A leucine on the face of a helix, one turn along from a glycine, marks this site on a helix-turn-helix domain-containing protein from Burkholderiales. The binder is a nanobody, numbered sequentially along its chain. All structures and binding effects here are computed, not measured, and may be mistaken.

Target: MKTPITDATMSPDEFTAALVALGWKQSDFCRKTGVAKQTPSRWANGQTPIQPWVRAYLGAMLEIKRLHAAYVEPGTR

Starting nanobody: QVQLQESGGGLVQPGGSLRLSCAASGRSSGYLYAGWFRQAPGKGREFVASIFVILGTTDYTDSVKGRFTISRDNAKNTMYLQMNNLKPEDTATYYCARRLLNSITYSPELYDHWGQGTQVTVSS

The two are predicted to dock like this:
């Protein structure tokens, strides 16, 4: 029996949590990545599996945002 | 709301090893960071280790680097802390915690959910 894709890929809940933490709407994701307008909603409601590149992309954007906050804050690290 | 429960603590000699577990149960919500904190008598809770669940990347306080390893088994909804080469200075109550906030700081006040703690004692 194959391991469930949701354990190896980004879950709908992780996708939604990542967008909330970035301050992005689904339309922002579409604008930045070029995916079709309906694709993020299908991911968020579990209709289609989330592709592995989405996890990598959102993870990188979260890390950039966190690090940017660290280096913009005067006298803190 | 999610409930976190630590286990695996105990008494060990210096140089020994322990593996702590943090099992999650109950209704779960999204989170981005899970981690371990510890508290020695008379001191505040200090950050030990964290994992960023989206990328699986980890961070550690300097005094445990190379000795402790944080990991997660998502299928079991369980997080671990492998503690090797334990020292008397590692004696503390260890707590697991989760947060959604995407912040550079690991201040305990930013964590949303906490376990009850498990005692680790390193003594000859």
């Amino acid at each position: 029996m194959k391991t469930p894709i949701t354990d190896a890929t980004m879950s709908p809940d992780e996708f939604t949590a990542a967008l909330v933490a970035l301050g992005w709407k689904q339309s922002d994701f579409c604008r930045k990545t070029g995916v079709a307008k309906q694709t993020p909603s299908r991911w968020a409601n579990g209709q289609t599996p989330i592709q592995p590149w989405v996890r990598a992309y959102l993870g990188a954007m979260l890390e950039i945002k966190r690090l940017h906050a660290a280096y913009v804050e005067p006298g803190t690290r | 709301q999610v409930q976190l429960q630590e286990s695996g603590g105990g008494l060990v000699q210096p140089g020994g090893s322990l593996r702590l577990s943090c099992a999650a149960s109950g209704r779960s919500s999204g989170y981005l960071y899970a981690g371990w904190f510890r508290q020695a008598p008379g001191k505040g809770r200090e950050f030990v280790a964290s994992i960023f669940v989206i990328l699986g990347t980890t961070d550690y306080t300097d005094s445990v680097k190379g000795r402790f390893t944080i990991s997660r088994d998502n299928a079991k909804n369980t997080m671990y802390l492998q503690m090797n080469n334990l020292k008397p200075e590692d004696t503390a109550t260890y707590y697991c915690a989760r947060r959604l906030l995407n912040s550079i700081t690991y201040s305990p006040e930013l964590y949303d959910h906490w376990g009850q703690g498990t005692q680790v004692t390193v003594s000859s």

That leucine is the target's Leu62. The nanobody meets it with Leu32 in CDR1, Phe52 in CDR2 and Asn102 in CDR3. Every replacement below is in the nanobody, and each trial is made from and compared with the baseline, the best design so far.

The first trial combines Tyr33Trp, Leu55Ala and Asn102Ile, and is predicted to be very damaging. In the baseline, Tyr33 hydrogen-bonds to target Arg66, Leu55 covers target Gly59, and Asn102 hydrogen-bonds to the backbone of Leu62. Isoleucine has no polar side chain and alanine has little reach, but the variant cannot be placed reliably, so the cause stays open.

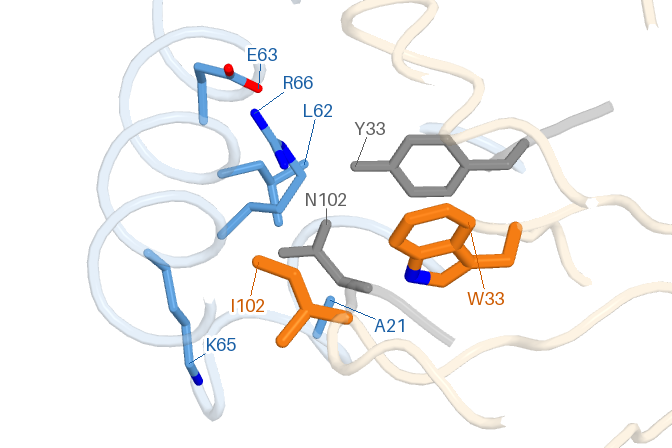
Asn102Ile and Tyr33Trp near target Leu62 and Arg66, with old side chains gray, new ones orange and target residues blue. Dashes in these pictures mark polar contacts in a single prediction; a bond that most other predictions lack is treated as absent in the text.

Ile54Ala with Leu100Ile comes out far behind in the prediction. Ile54 normally nestles among target Met10, Glu14, Arg55 and Gly59, while Leu100 rests on target Ala17. No dependable complex emerges, plausibly because alanine leaves much of the space around position 54 empty.

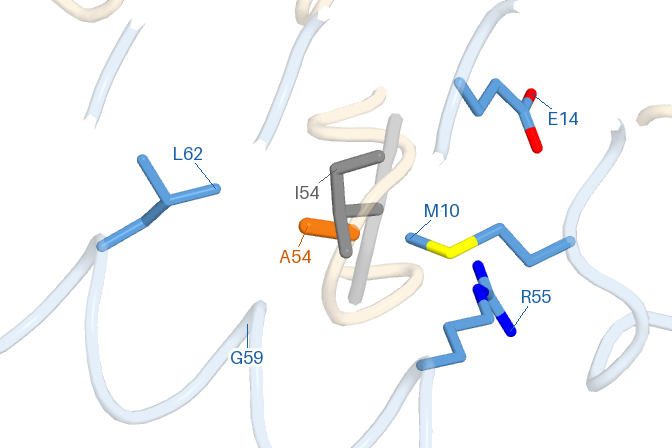
Ile54Ala with target Met10, Glu14, Arg55 and Gly59.

Leu32Lys, Ile54Met and Leu100Phe together rank far worse. Lysine brings a charge to where Leu32 touches target Leu62, methionine is more flexible than isoleucine, and phenylalanine adds bulk by Ala17. Any of these could explain why the binding position becomes uncertain.

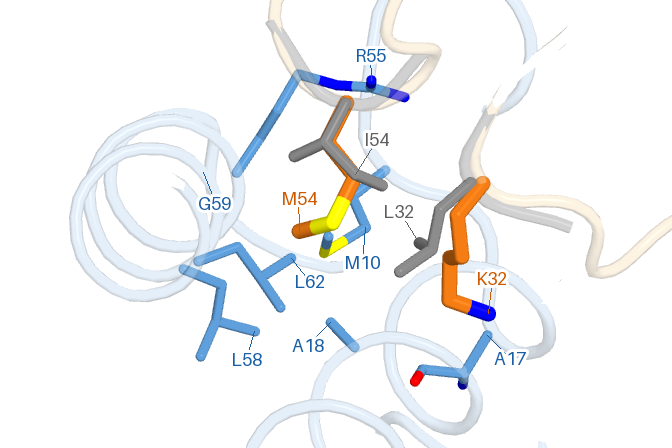
Ile54Met and Leu32Lys overlaid on the baseline pose, near target Met10, Arg55 and Leu62.

The next trial, Leu32Phe, Leu55Ile and Ile104Val, is predicted to be strongly damaging. Ile104 has no lasting contact to lose, but the two leucines lie against target Leu62 and Gly59. All three side chains stay hydrophobic and still no clear pose results, which suggests that shape matters too.

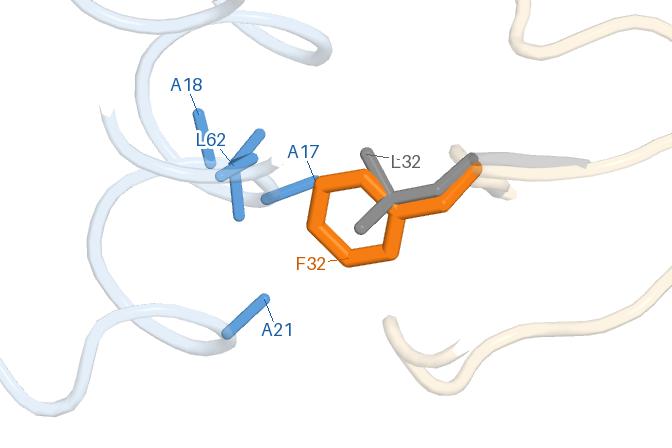
Leu32Phe overlaid on the baseline pose, near target Ala17, Ala21 and Leu62.

Gly30Leu, Phe52His and Ile104Pro come out ahead in the prediction. Gly30 only grazes target Ala17, whereas leucine spreads across Asp13, Thr16 and Ala17. Pro104 reaches target Arg66 and may also stiffen CDR3. His52, however, gives up the phenylalanine's contact with Gly59 and hardly meets Leu62. Nearby, Ile54 shifts its packing from Arg55 and Gly59 to Leu62, and Leu55 picks up target Glu63. The new packing at 30 and 104 may outweigh the loss at 52, though no replacement is tested alone. All three enter the baseline.

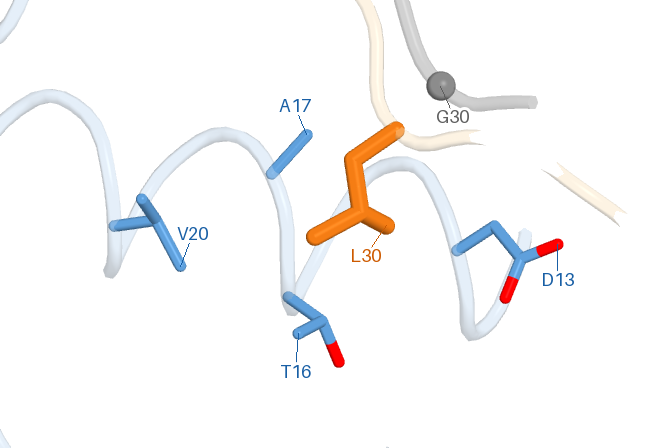
Gly30Leu with target Asp13, Thr16, Ala17 and Val20.

With Ser28Thr, Asn102His and Pro104Ile, the design ranks much worse. The baseline's Ser28 hydrogen-bonds to target Asp13, Asn102 bonds to the Leu62 backbone, and Pro104 leans on Arg66. Threonine and histidine can also form hydrogen bonds, but perhaps not with the same geometry. The model offers no trustworthy complex in which to check.

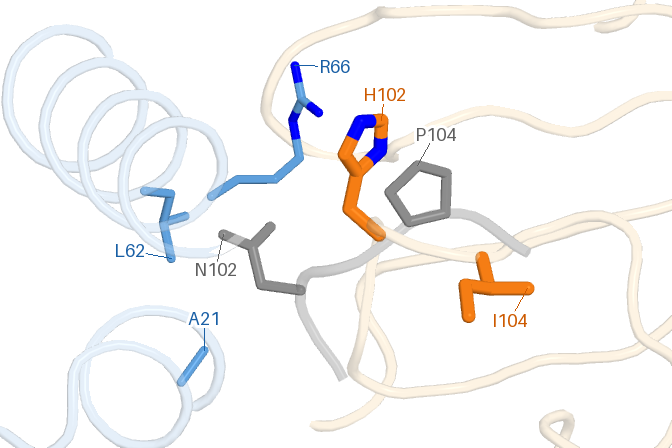
Asn102His and Pro104Ile overlaid on the baseline pose, near target Leu62 and Arg66.

Leu30Tyr, Leu55Lys and Asn102Phe are predicted to be highly damaging. They put a large ring against target Ala17, a charge over Gly59, and a side chain with no hydrogen-bond donor beside Leu62. Lysine might in principle pair with target Glu63, but no settled interface appears.

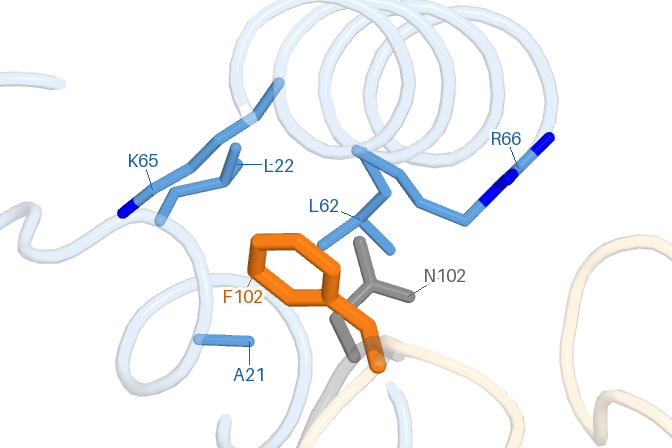
Asn102Phe overlaid on the baseline pose, near target Leu62, Lys65 and Arg66.

Tyr31Lys, Val53Phe and Ile54Tyr also fall far behind in the prediction. Tyr31 only brushes target Ala17, but the backbones of Val53 and Ile54 both hydrogen-bond to target Arg55. Two adjacent aromatic rings may crowd this part of CDR2, although the placement is too uncertain to show it.

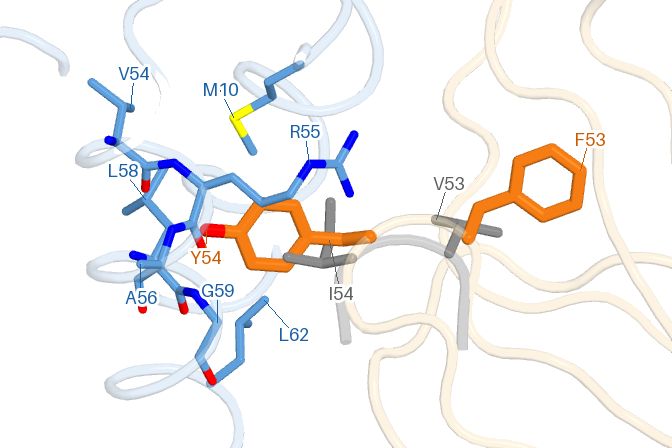
Ile54Tyr and Val53Phe overlaid on the baseline pose, near target Met10, Arg55 and Gly59.

A variant with Leu30Ile, Leu32Ile and Val53Trp ranks worse. Ile30 keeps target Ala17 but trades Asp13 and Thr16 for Val20, and Ile32 keeps Ala17 but trades Leu62 for Ala21. Trp53 lies against target Glu14, and its backbone bond to Arg55 is gone. The nanobody's Asn74 gains a hydrogen bond to Glu14, while its Arg72 loses a salt bridge to that residue and ends up near the like-charged Arg55. The interface holds, but probably with a poorer match of charges.

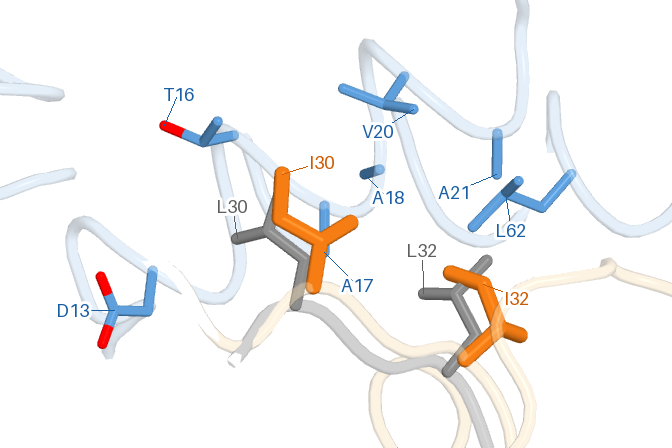
Leu30Ile and Leu32Ile with target Thr16, Ala17, Val20, Ala21 and Leu62.

Ile51Tyr, Ile54Arg and Leu55Tyr are predicted to be severely damaging. Ile51 makes no regular contact, while Ile54 sits against target Met10, Glu14 and Leu62, and Leu55 against Gly59 and Glu63. Arginine would bring a positive charge close to target Arg55 and tyrosine would need more room, either of which might account for the lack of a credible pose.

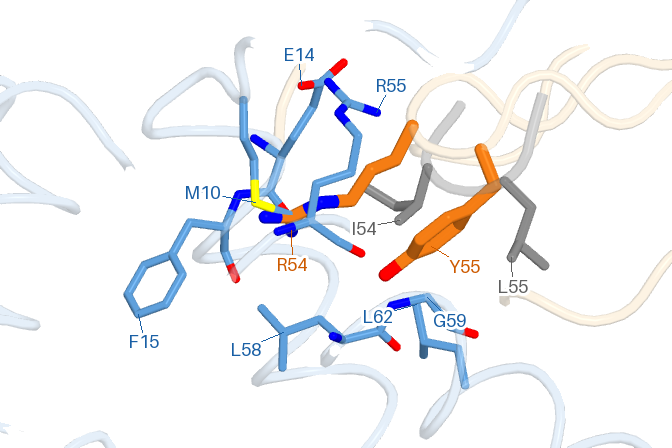
Ile54Arg and Leu55Tyr overlaid on the baseline pose, near target Glu14, Arg55 and Gly59.

Three CDR1 replacements, Ser28Tyr, Tyr31Lys and Leu32Ile, rank far worse. They alter the hydrogen-bond partner of target Asp13 and the side chains facing Ala17 and Leu62, and the complex becomes ill-defined. Ile32 allows a defined complex alongside Ile30 and Trp53, so it is unlikely to be the whole explanation.

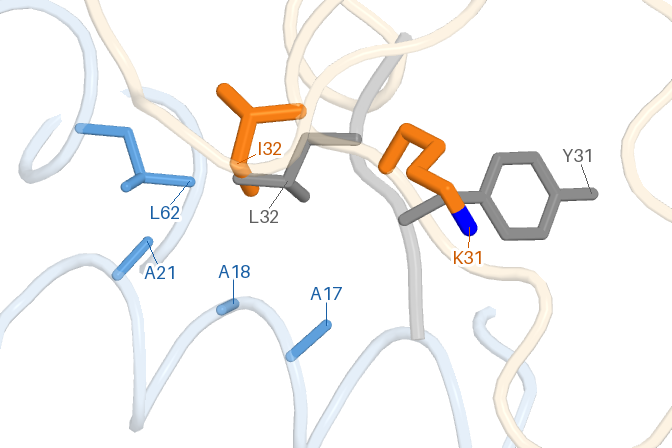
Leu32Ile and Tyr31Lys near target Ala17, Ala21 and Leu62.

The prediction puts Ile51Gly, Leu55Ile and Gly56Ala a long way behind. Of the original residues, only Leu55 steadily touches the target, at Gly59 and Glu63. Removing one glycine and adding another could reshape CDR2, but with no convincing pose the contacts cannot explain the result.

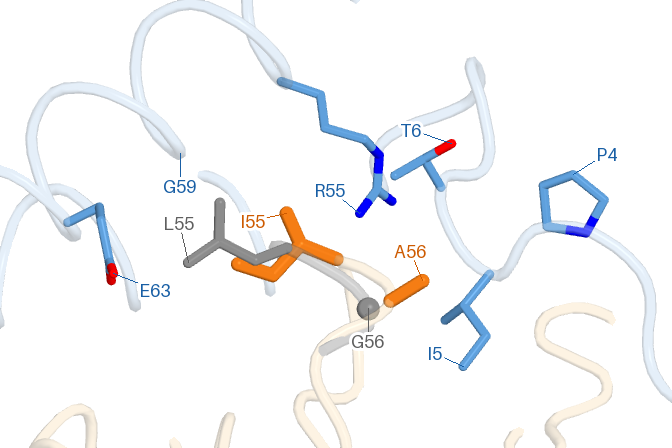
Leu55Ile and Gly56Ala overlaid on the baseline pose, near target Arg55, Gly59 and Glu63.

Val53Tyr paired with Asn102Ile is predicted to be very damaging. Both positions make hydrogen bonds in the baseline, to target Arg55 and to the Leu62 backbone. Tyrosine retains the backbone atoms used at 53, whereas isoleucine removes the amide at 102. That makes the amide a plausible cause, though the variant finds no firm placement.

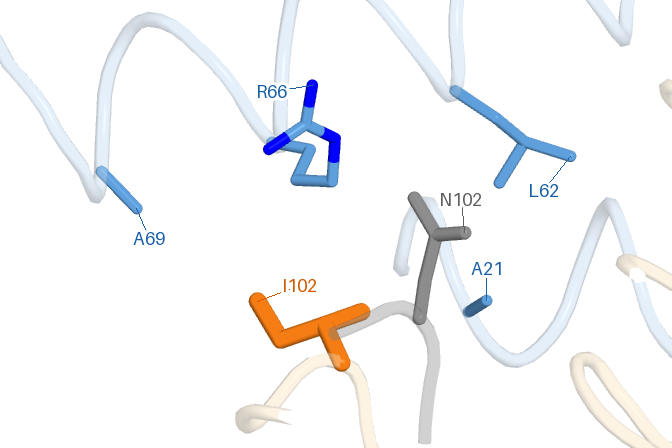
Asn102Ile overlaid on the baseline pose, near target Leu62 and Arg66.

Leu30Asn, Tyr33His and Val53Ala rank much worse. Tyr33 only skims target Arg66 in this baseline, and Val53 bonds through its backbone. Asparagine makes position 30 polar where leucine covers Thr16 and Ala17, which may contribute to the loss of a well-defined complex.

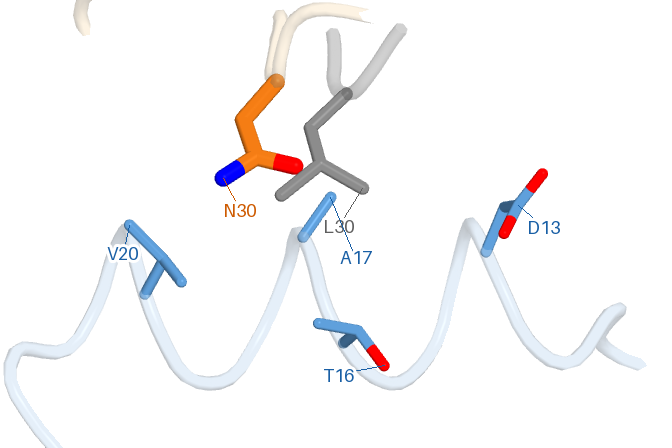
Leu30Asn with target Asp13, Thr16 and Ala17.

His52Phe with Tyr106Asn is predicted to be strongly advantageous. Where histidine scarcely reaches target Leu62, the restored phenylalanine lies across Gly59, Leu62 and Glu63. Glycine has no side chain, so it leaves a flat patch of helix well suited to a nonpolar ring. Ile54 returns from Leu62 to Arg55 and Gly59, Leu100 regains Ala17, and Leu55 lets go of Glu63. Position 106 has no consistent contact before or after, so the contacts point to Phe52, but an indirect effect of Asn106 cannot be excluded. Both join the baseline.

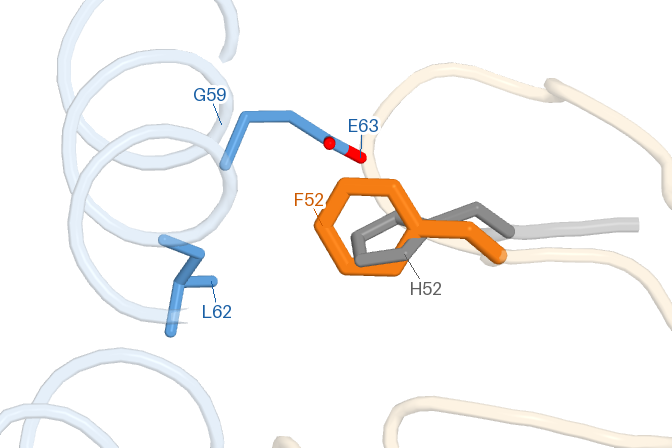
His52Phe with target Gly59, Leu62 and Glu63.

Leu30Asn, Ile54Val and Asn102Arg come out far behind in the prediction. Asparagine again replaces the leucine over target Ala17, valine shortens the side chain among Met10, Glu14, Arg55 and Gly59, and arginine puts a long, charged group beside Leu62. No reliable pose remains to separate these effects.

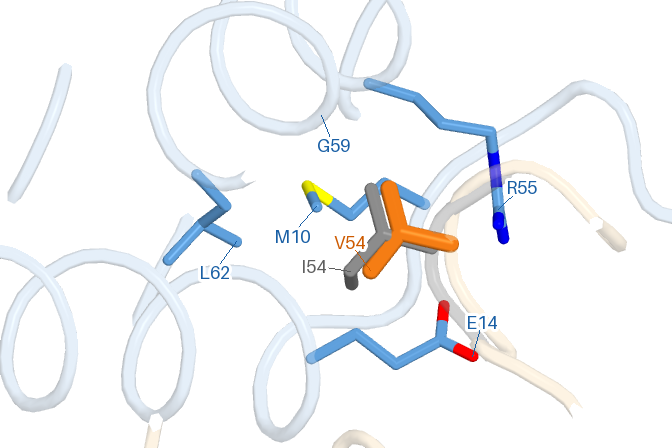
Ile54Val with target Met10, Glu14, Arg55 and Gly59.

The best design is the one produced by His52Phe and Tyr106Asn. It differs from the start by Gly30Leu, Ile104Pro and Tyr106Asn, ranks far better, and has a confidently predicted interface.

Final nanobody: QVQLQESGGGLVQPGGSLRLSCAASGRSSLYLYAGWFRQAPGKGREFVASIFVILGTTDYTDSVKGRFTISRDNAKNTMYLQMNNLKPEDTATYYCARRLLNSPTNSPELYDHWGQGTQVTVSS

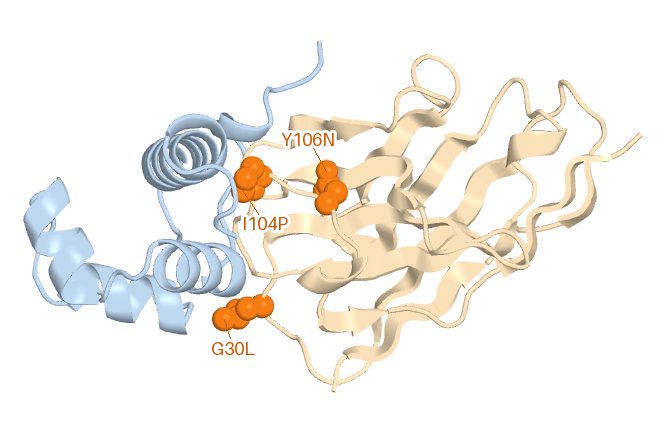
The final complex, with the target pale blue, the nanobody pale orange and side chains that differ from the start as orange spheres.

The predictions favor close, mostly nonpolar packing on this target's helices, held by a few hydrogen bonds. In CDR1, that means leucine at 30 over target Asp13, Thr16 and Ala17, and leucine at 32 between Ala17 and Leu62. In CDR2, it means phenylalanine at 52 and leucine at 55 over Gly59, isoleucine at 54 reaching Met10, and backbone bonds from 53 and 54 to Arg55. In CDR3, Leu100 and Leu101 meet target Ala17 and Arg77, asparagine at 102 bonds to the Leu62 backbone, and proline at 104 fits against Arg66, Ala69 and Ala70.

The predictions discourage charges or extra bulk at these packed positions. Every variant that alters Ile54, Leu55 or Asn102 ranks far worse, even when the new side chain is similar. Because those replacements always come with others, the caution applies more firmly to the combinations than to any single residue.